# Side-chain replacements in a minibinder against a MarR family regulator

A binder for this site on a MarR family transcriptional regulator from Odoribacter faces a mixed surface, where aromatic rings lie among arginines and lysines. Covering the rings is generally favorable, but shielding a charge from water is costly unless it finds a partner.

Target sequence: MQNQIDTLRQLNYELIKNLGLFRQRAGLSFGQRHTLYHINAHQGLSIQELAELLQVDHSTMSRNVKKLMQADLVETFQDDADKRRKMIALSAVGRQVLDEATESINLTISNALQSLDEDEIENVITNLRKYSKALEGVR

Starting binder, 87 residues: QPLTPRQEELAAQLGMRLLSAYDTPEEVVEAVRERSGDEEKTEVARRLLKNMTMIDVAQAMIFPRETGQYELVRLLLAVFYGEEAVQ

Predicted complex (target, then binder):
């Protein structure tokens, strides 16, 4: 049992590392992708609301949004109801770059699966689904 | 010295927050300086983060046992969550 637990702990680490989940993609750091993803999913959030969602202090989020604006990835506008609030939206370029980053992740997975046959792919999916469900049940 | 399960949970949470907040380890070093006001802690952070990427930082925080990065994890928990977090 303990040997299997140690093996699973090591595999969890290796999976995250080998997927490159945190790797720069389409010129975006993980933090930038994570920020753009949430701006896209929650159109019309203020900088303060975005900071709270991402658990980042307001000054850090303001700095990061400024970087994204300078790269033409996001736009800001005033909230009609409260002119002290700056609202954030993706630009057209920001949407395109976020989509490219997503496709980069998909390509990583697709390339890894090329070394497996169809039965092996199905086994990976089946067993990972079981493991994920078991972990969810004890959360 | 190993971490308690609660400290491991806090470290993983902080690791994700650092990835969201900062693009480079140098920004993390500056955050240590700003939050702690402590030049010694800032210098330790600079030493520990030398030659790391933000990926390395996140992996250390999320997988402290597998990476063995206990000194870095304790430093960042203390700076971001207070000294009681590493007691």
């Amino acid at each position: 049992m303990q040997n299997q637990i140690d093996t699973l702990r090591q595999l969890n680490y290796e999976l995250i590392k080998n997927l490159g989940l945190f790797r720069q993609r389409a010129g975006l750091s993980f933090g930038q992708r994570h920020t753009l993803y949430h701006i896209n999913a929650h159109q019309g959030l203020s900088i303060q609301e975005l900071a709270e969602l991402l658990q980042v202090d307001h000054s850090t989020m303001s700095r990061n949004v400024k970087k994204l604006m300078q790269a033409d990835l996001v736009e800001t506008f005033q909230d009609d109801a409260d002119k002290r609030r700056k609202m954030i939206a993706l630009s057209a370029v920001g949407r395109q770059v976020l989509d490219e980053a997503t496709e980069s992740i998909n390509l990583t997975i697709s390339n890894a699966l090329q070394s497996l046959d169809e039965d092996e792919i199905e086994n990976v999916i089946t067993n990972l689904r079981k493991y994920s469900k078991a972990l969810e049940g004890v959360r | 010295q190993p971490l308690t399960p609660r400290q491991e949970e806090l470290a993983a949470q902080l690791g994700m927050r650092l990835l969201s907040a900062y693009d480079t380890p140098e920004e993390v070093v500056e955050a240590v300086r700003e939050r702690s006001g402590d030049e010694e802690k800032t210098e330790v952070a600079r030493r520990l983060l030398k030659n790391m990427t933000m990926i390395d930082v996140a992996q250390a925080m999320i997988f402290p046992r597998e990476t063995g990065q206990y000194e870095l994890v304790r430093l960042l928990l203390a700076v971001f969550y207070g000294e009681e977090a590493v007691q």

All structures and binding outcomes here are computed predictions, not measurements.

At the start, binder helices 1 and 4 meet around target Phe22. The binder loop after helix 4 lies against target Arg9 and Tyr13, while binder Asp23 and Glu27 pair with target Lys67. Each step modifies the best design so far, and replacements carry forward only when the variant scores above it.

## Step 1: Glu66 to Tyr

Replacing Glu66 with Tyr gives a variant that scores below the start. This loop glutamate forms a salt bridge with target Arg9 and rests against target Tyr13. Tyrosine removes the charge and adds bulk, but the variant cannot be placed reliably, so the cause is uncertain.

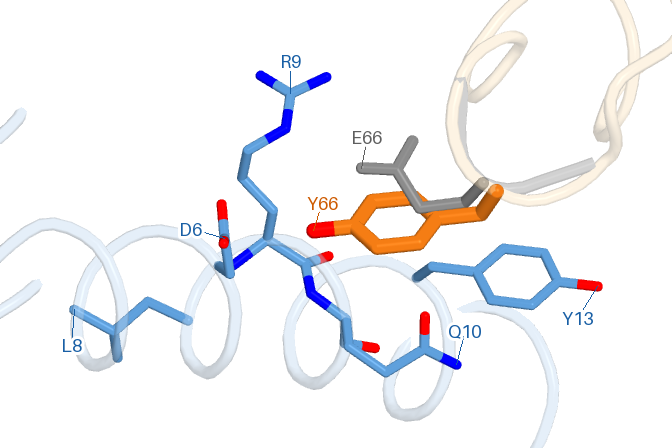
Glu66 to Tyr overlaid on the earlier pose, with the old side chain gray, the new one orange, and target residues including Arg9 and Tyr13 blue. These views use one predicted model apiece and draw its polar contacts as dashes; a bond that most other predictions lack is treated as absent in the text.

## Step 2: Ala21 to Leu, Gln59 to His

Together, Ala21 to Leu and Gln59 to His score below the start. Ala21 in helix 1 touches target Val56, and Gln59 in helix 4 touches target Tyr13. The new complex is too uncertain to read, and neither replacement can be blamed alone.

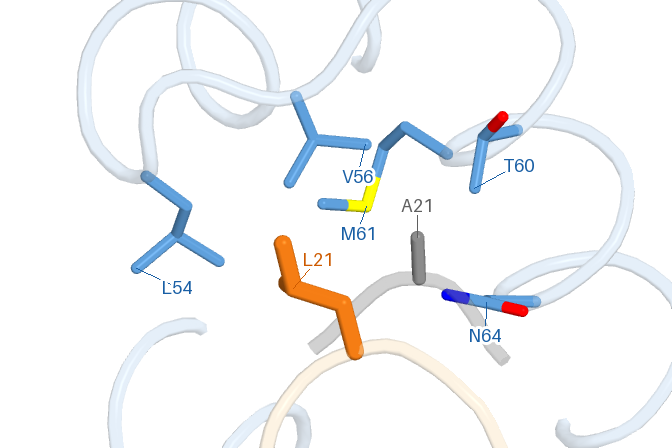
Ala21 to Leu, near target Val56, Thr60 and Asn64.

## Step 3: Gln13 to Leu, Glu66 to Val

With Gln13 to Leu and Glu66 to Val, the design scores below the start. Gln13 in helix 1 has no stable target partner, whereas valine at 66 cannot keep the salt bridge to target Arg9. That loss is a plausible cause, though no dependable structure supports it.

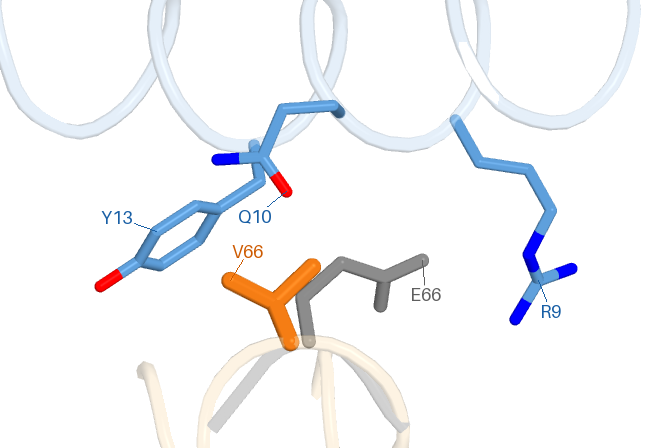
Glu66 to Val overlaid on the earlier pose, with target Arg9, Gln10 and Tyr13.

## Step 4: Gln59 to Arg

Gln59 to Arg scores below the start. A neutral side chain against target Tyr13 becomes a positive one near target Lys17. Repulsion is a reasonable inference, although the model does not settle on a binding arrangement.

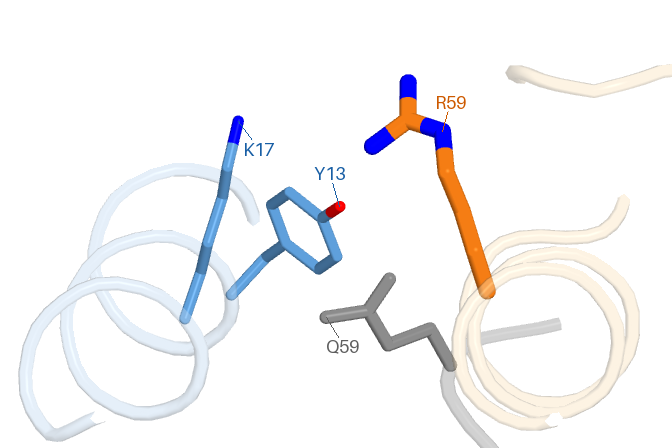
Gln59 to Arg, beside target Tyr13 and Lys17.

## Step 5: Asp23 to His, Ile62 to Trp

The pairing of Asp23 to His and Ile62 to Trp scores below the start. Loop residue Asp23 hydrogen-bonds to target Ser29 and pairs with target Lys67, while Ile62 in helix 4 meets target Phe22. Lost charge or crowding could be responsible, but the new geometry is unresolved.

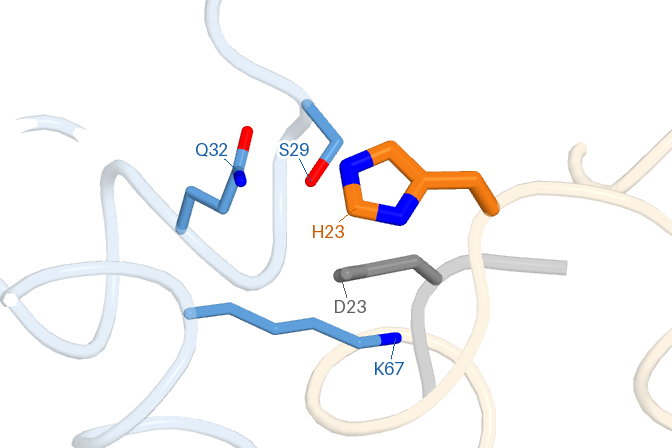
Asp23 to His, with target Ser29, Gln32 and Lys67.

## Step 6: Ile55 to Val

Ile55 to Val scores far above the start and gives the best design so far. In helix 4, isoleucine contacts target Phe22 and Arg23, whereas valine, one carbon smaller, contacts only Phe22. The helix may sit more comfortably, but the contacts do not explain so large a gain.

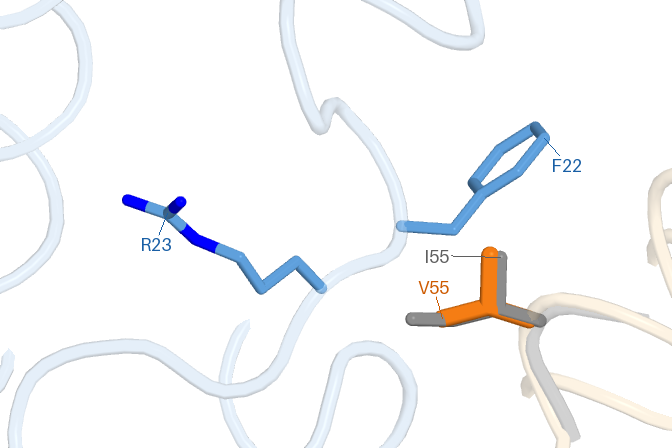
Ile55 to Val, beside target Phe22 and Arg23.

## Step 7: Ser20 to Ala

Changing Ser20 to Ala leaves the design about level with the Val55 binder. Helix 1 gives up a hydrogen bond to target His34, and alanine only grazes nearby residues, including target Leu54 and Val56. The serine's bond therefore seems to contribute little.

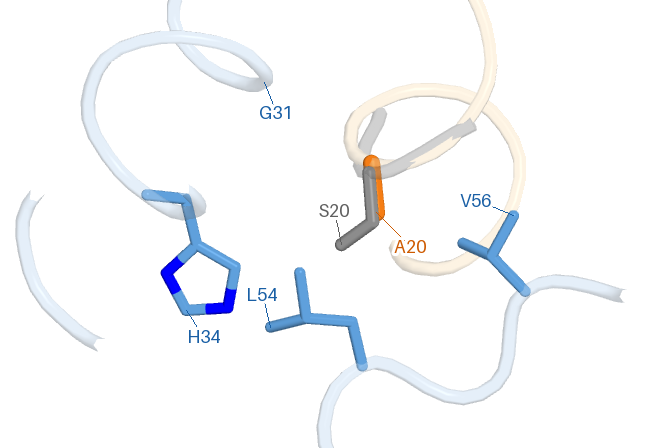
Ser20 to Ala, among target Gly31, His34, Leu54 and Val56.

## Step 8: Glu66 to Gln

Glu66 to Gln scores below the best design so far. Glutamine still touches target Tyr13 but loses target Arg9. Binder Arg65 also loses a salt bridge to target Asp6, and binder Thr67 leaves Tyr13. Since glutamine nearly matches glutamate in shape, the charge probably helps position this loop.

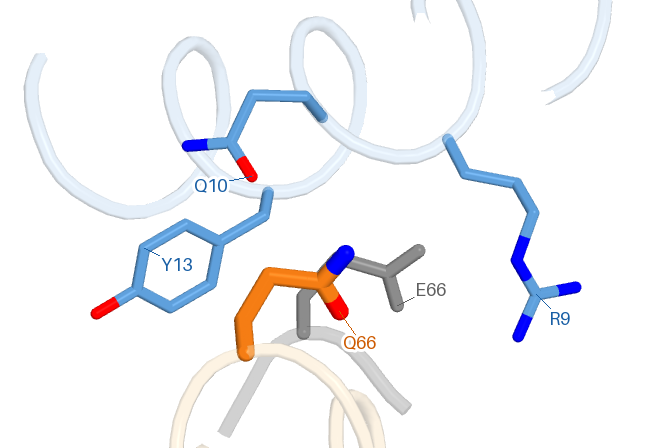
Glu66 to Gln, with target Arg9, Gln10 and Tyr13.

## Step 9: Tyr22 to Glu, Glu66 to Gln

Combined, Tyr22 to Glu and Glu66 to Gln score far below the best design so far. Loop position 22 trades faint contact with target Thr60 and Arg63 for a salt bridge to Arg63, while the bridges to target Arg9 and Asp6 again disappear. Comparison with step 8 suggests that replacing Tyr22 adds to the loss despite the new ion pair, perhaps because the ring supports the binder's own fold.

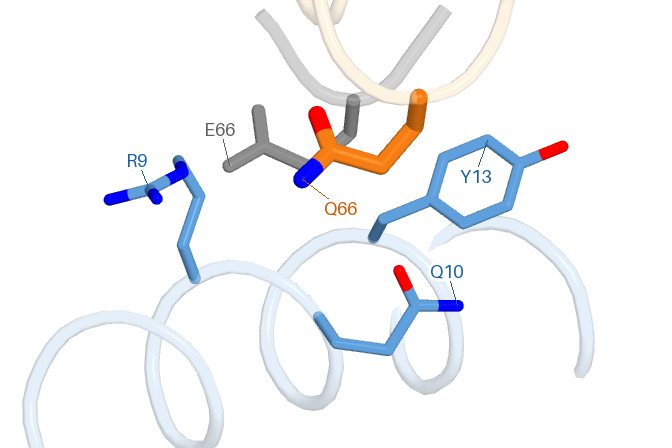
Glu66 to Gln, near target Arg9, Gln10 and Tyr13.

## Step 10: Ser20 to Asn, Gln59 to Leu

The variant with Ser20 to Asn and Gln59 to Leu scores above the best design so far, and both replacements carry forward. Asn20 keeps the hydrogen bond to target His34, and also rests against target Leu54 and bonds to its backbone. Leu59 retains glutamine's current contacts with target Tyr13 and Lys17 and adds Phe22. An amide can serve several polar partners, and leucine suits aromatic neighbors, so either or both may help.

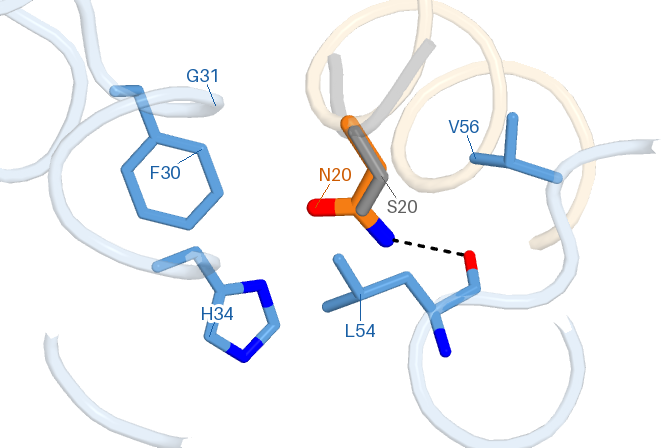
Ser20 to Asn, with target His34, Leu54 and Val56.

## Step 11: Arg17 to Leu

Arg17 to Leu scores about the same as the best design so far. The helix 1 arginine lies against target Gln55 and hydrogen-bonds to its backbone, while leucine merely brushes target Gln55 and Val56. That bond appears dispensable.

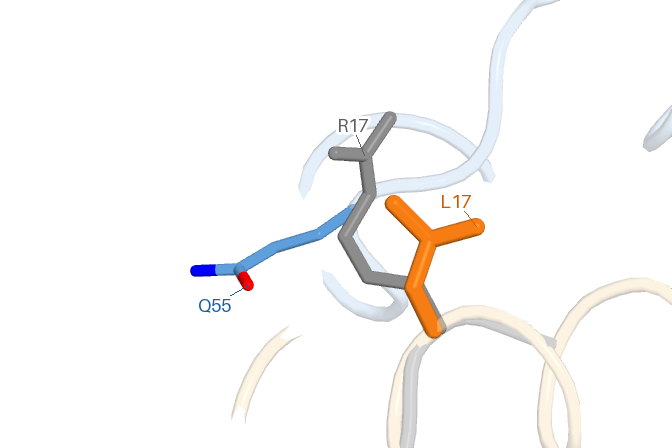
Arg17 to Leu, beside target Gln55.

## Step 12: Glu8 to Asn

Replacing Glu8 with Asn makes no clear difference. A salt bridge from helix 1 to target Arg9 disappears, and asparagine finds no lasting partner. Binder Glu66 also pairs with Arg9, which may make this bridge redundant.

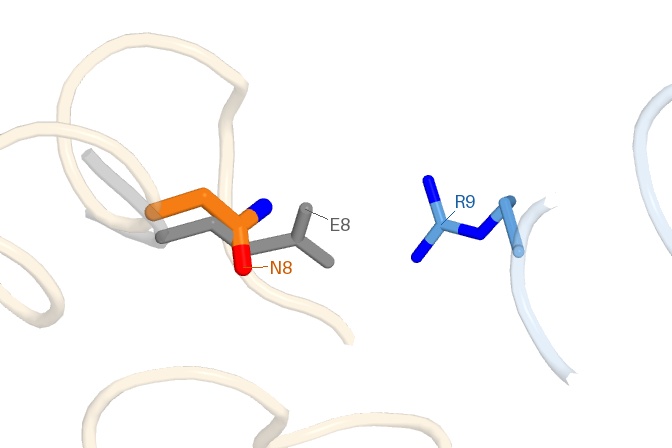
Glu8 to Asn, with target Arg9.

## Step 13: Leu19 to Tyr, Glu66 to Asp

Leu19 to Tyr with Glu66 to Asp scores far below the best design so far. Leu19 in helix 1 nestles against target Phe22 and Phe30, where tyrosine may be too large. Aspartate keeps the charge at 66 but has less reach toward target Arg9. Without a trustworthy complex, both explanations remain tentative.

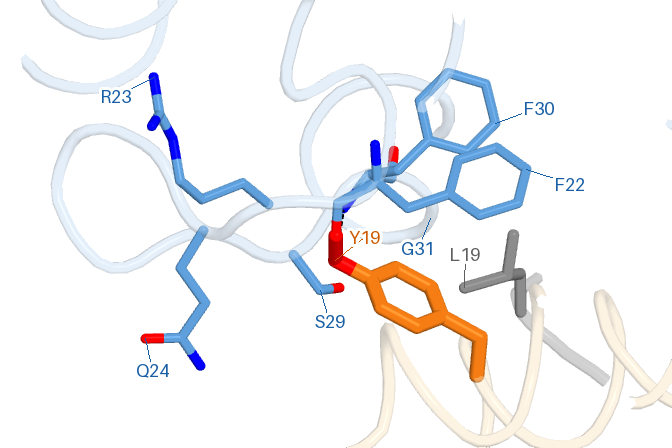
Leu19 to Tyr, near target Phe22, Phe30 and Gly31.

## Step 14: Asp23 to Glu, Glu27 to Arg

After Asp23 to Glu and Glu27 to Arg, the variant is on a par with the best design so far. Glu23 keeps the salt bridge to target Lys67 and hydrogen-bonds to target Gln32 instead of Ser29. Arg27 in helix 2 loses its predecessor's bridge to Lys67 and lies against the like-charged target Arg63. One acidic partner for Lys67 may be enough.

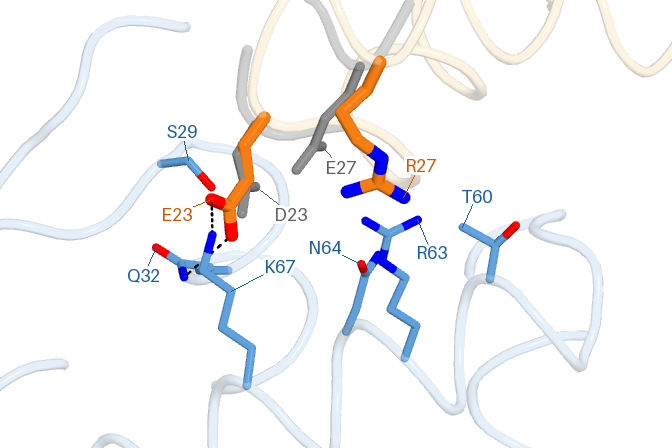
Asp23 to Glu and Glu27 to Arg, with target Ser29, Gln32, Arg63 and Lys67.

## Step 15: Val55 to Glu, Ala58 to Gly

With Val55 to Glu and Ala58 to Gly, the variant scores above the best design so far and takes its place. By now Val55 touches both target Phe22 and Arg23, and glutamate preserves those contacts while adding a salt bridge to Arg23. Nearby in helix 4, glycine gives up most of alanine's contact with Phe22, and binder Arg17 also stops packing against target Gln55. The new bridge is an appealing explanation, but neither replacement is tested alone.

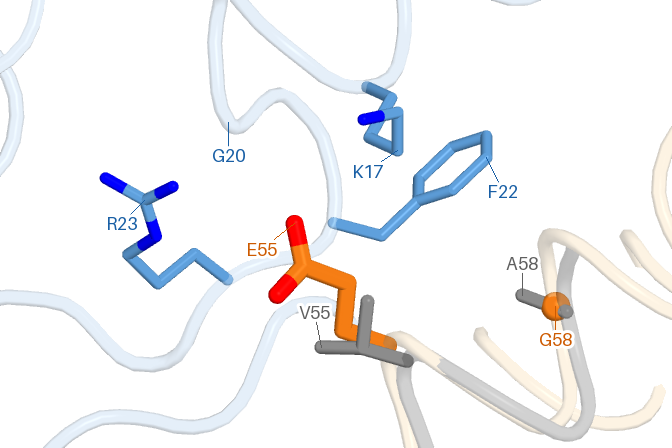
Val55 to Glu and Ala58 to Gly, with target Lys17, Gly20, Phe22 and Arg23.

## Step 16: Arg65 to Ile, Glu66 to Thr

Arg65 to Ile plus Glu66 to Thr scores roughly even with the best design so far. The loop loses its salt bridges to target Asp6 and Arg9, though Ile65 still touches Arg9 and Thr66 touches target Tyr13. Binder Arg17 regains its packing with target Gln55. Removing Arg65 also removes a positive charge beside Arg9, so Glu66 may matter mainly when there is repulsion to offset.

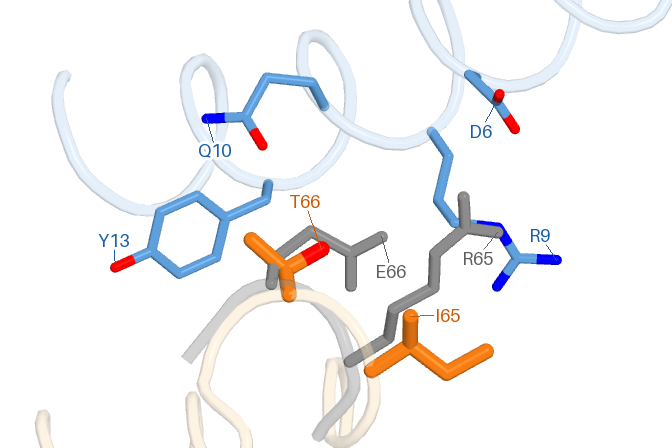
Arg65 to Ile and Glu66 to Thr, with target Asp6, Arg9, Gln10 and Tyr13.

## Step 17: Glu27 to Trp

Glu27 to Trp leaves the outcome essentially unchanged. The salt bridge to target Lys67 gives way to contact between the ring and target Arg63. As in step 14, position 27 appears tolerant.

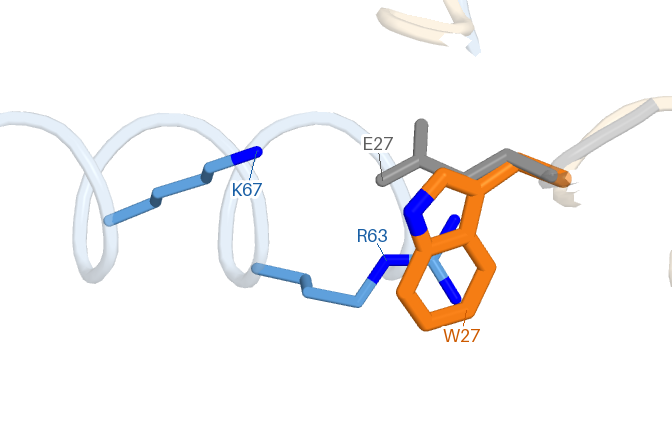
Glu27 to Trp, beside target Arg63 and Lys67.

## Step 18: Leu19 to His, Glu55 to Met

The combination of Leu19 to His and Glu55 to Met scores below the best design so far. His19 keeps leucine's contacts but sets a polar ring against target Phe22 and Phe30. Met55 reaches target Lys17 but loses the salt bridge to Arg23, and binder Leu59 slips away from Phe22. Poorer nonpolar packing, the missing bridge, or both could account for the drop.

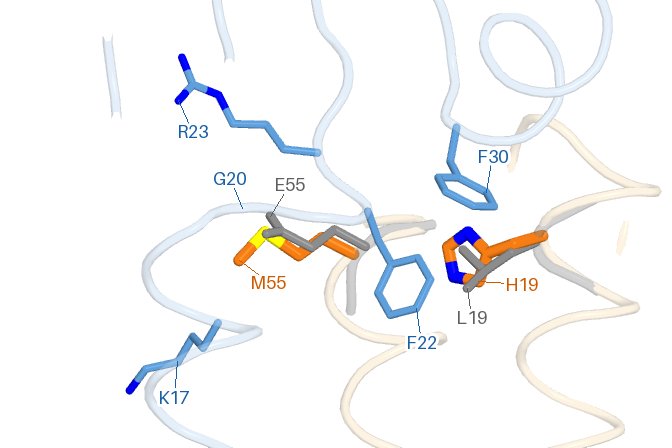
Leu19 to His and Glu55 to Met, with target Lys17, Phe22, Arg23 and Phe30.

## Step 19: Ala21 to Met, Glu27 to Asp

Ala21 to Met with Glu27 to Asp scores about level with the best design so far. Met21 keeps the contact with target Val56 and the backbone hydrogen bond to target Asn64, and extends to target Thr60. Asp27 preserves the bridge to target Lys67. Position 21 seems to have room for a flexible side chain, with no evident benefit.

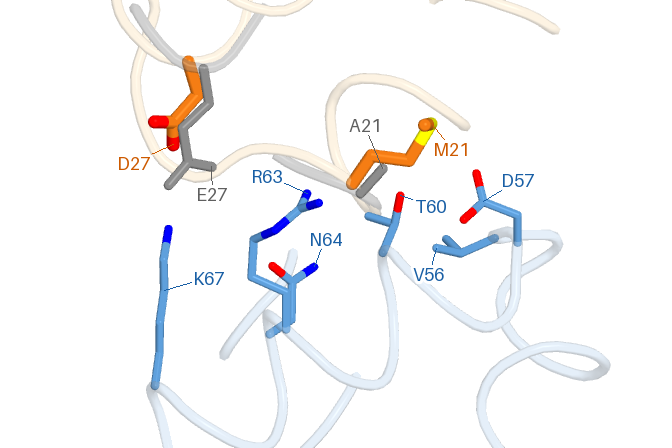
Ala21 to Met and Glu27 to Asp, with target Val56, Thr60, Asn64 and Lys67.

## The resulting design

The best design overall comes from step 15 and scores far above the start, with a confidently predicted interface. It carries Ser20 to Asn, Ile55 to Glu, Ala58 to Gly and Gln59 to Leu.

Final sequence: QPLTPRQEELAAQLGMRLLNAYDTPEEVVEAVRERSGDEEKTEVARRLLKNMTMEDVGLAMIFPRETGQYELVRLLLAVFYGEEAVQ

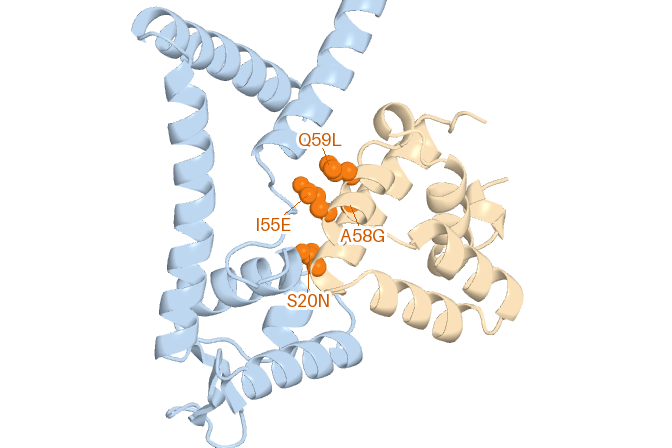
The whole final complex, with the target pale blue, the binder pale orange, and side chains that differ from the start as orange spheres.

## What this target wants from a binder

The predictions favor a nonpolar center. Binder Met16 and Leu19 cover target Phe22 and Phe30, while binder Leu59, Ile62 and Phe63 spread over the surface from Phe22 to target Tyr13.

Around that center, the favored design places Asn20 between target His34 and the Leu54 backbone, and an acid at 23 toward target Lys67. At binder position 55, valine is preferred to isoleucine, and glutamate facing target Arg23 does better still when accompanied by Gly58. Glutamate is favored at 66 as long as Arg65 is its neighbor. Binder positions 8, 17 and 27 tolerate the replacements tried.

The predictions argue against arginine at 59, neutralizing Glu66 alone, and probably glutamate at 22. Polar rings at 19 are also suspect, though they appear only alongside other replacements. A salt bridge does not by itself ensure better predicted binding, since its value seems to depend on the packing and charges around it.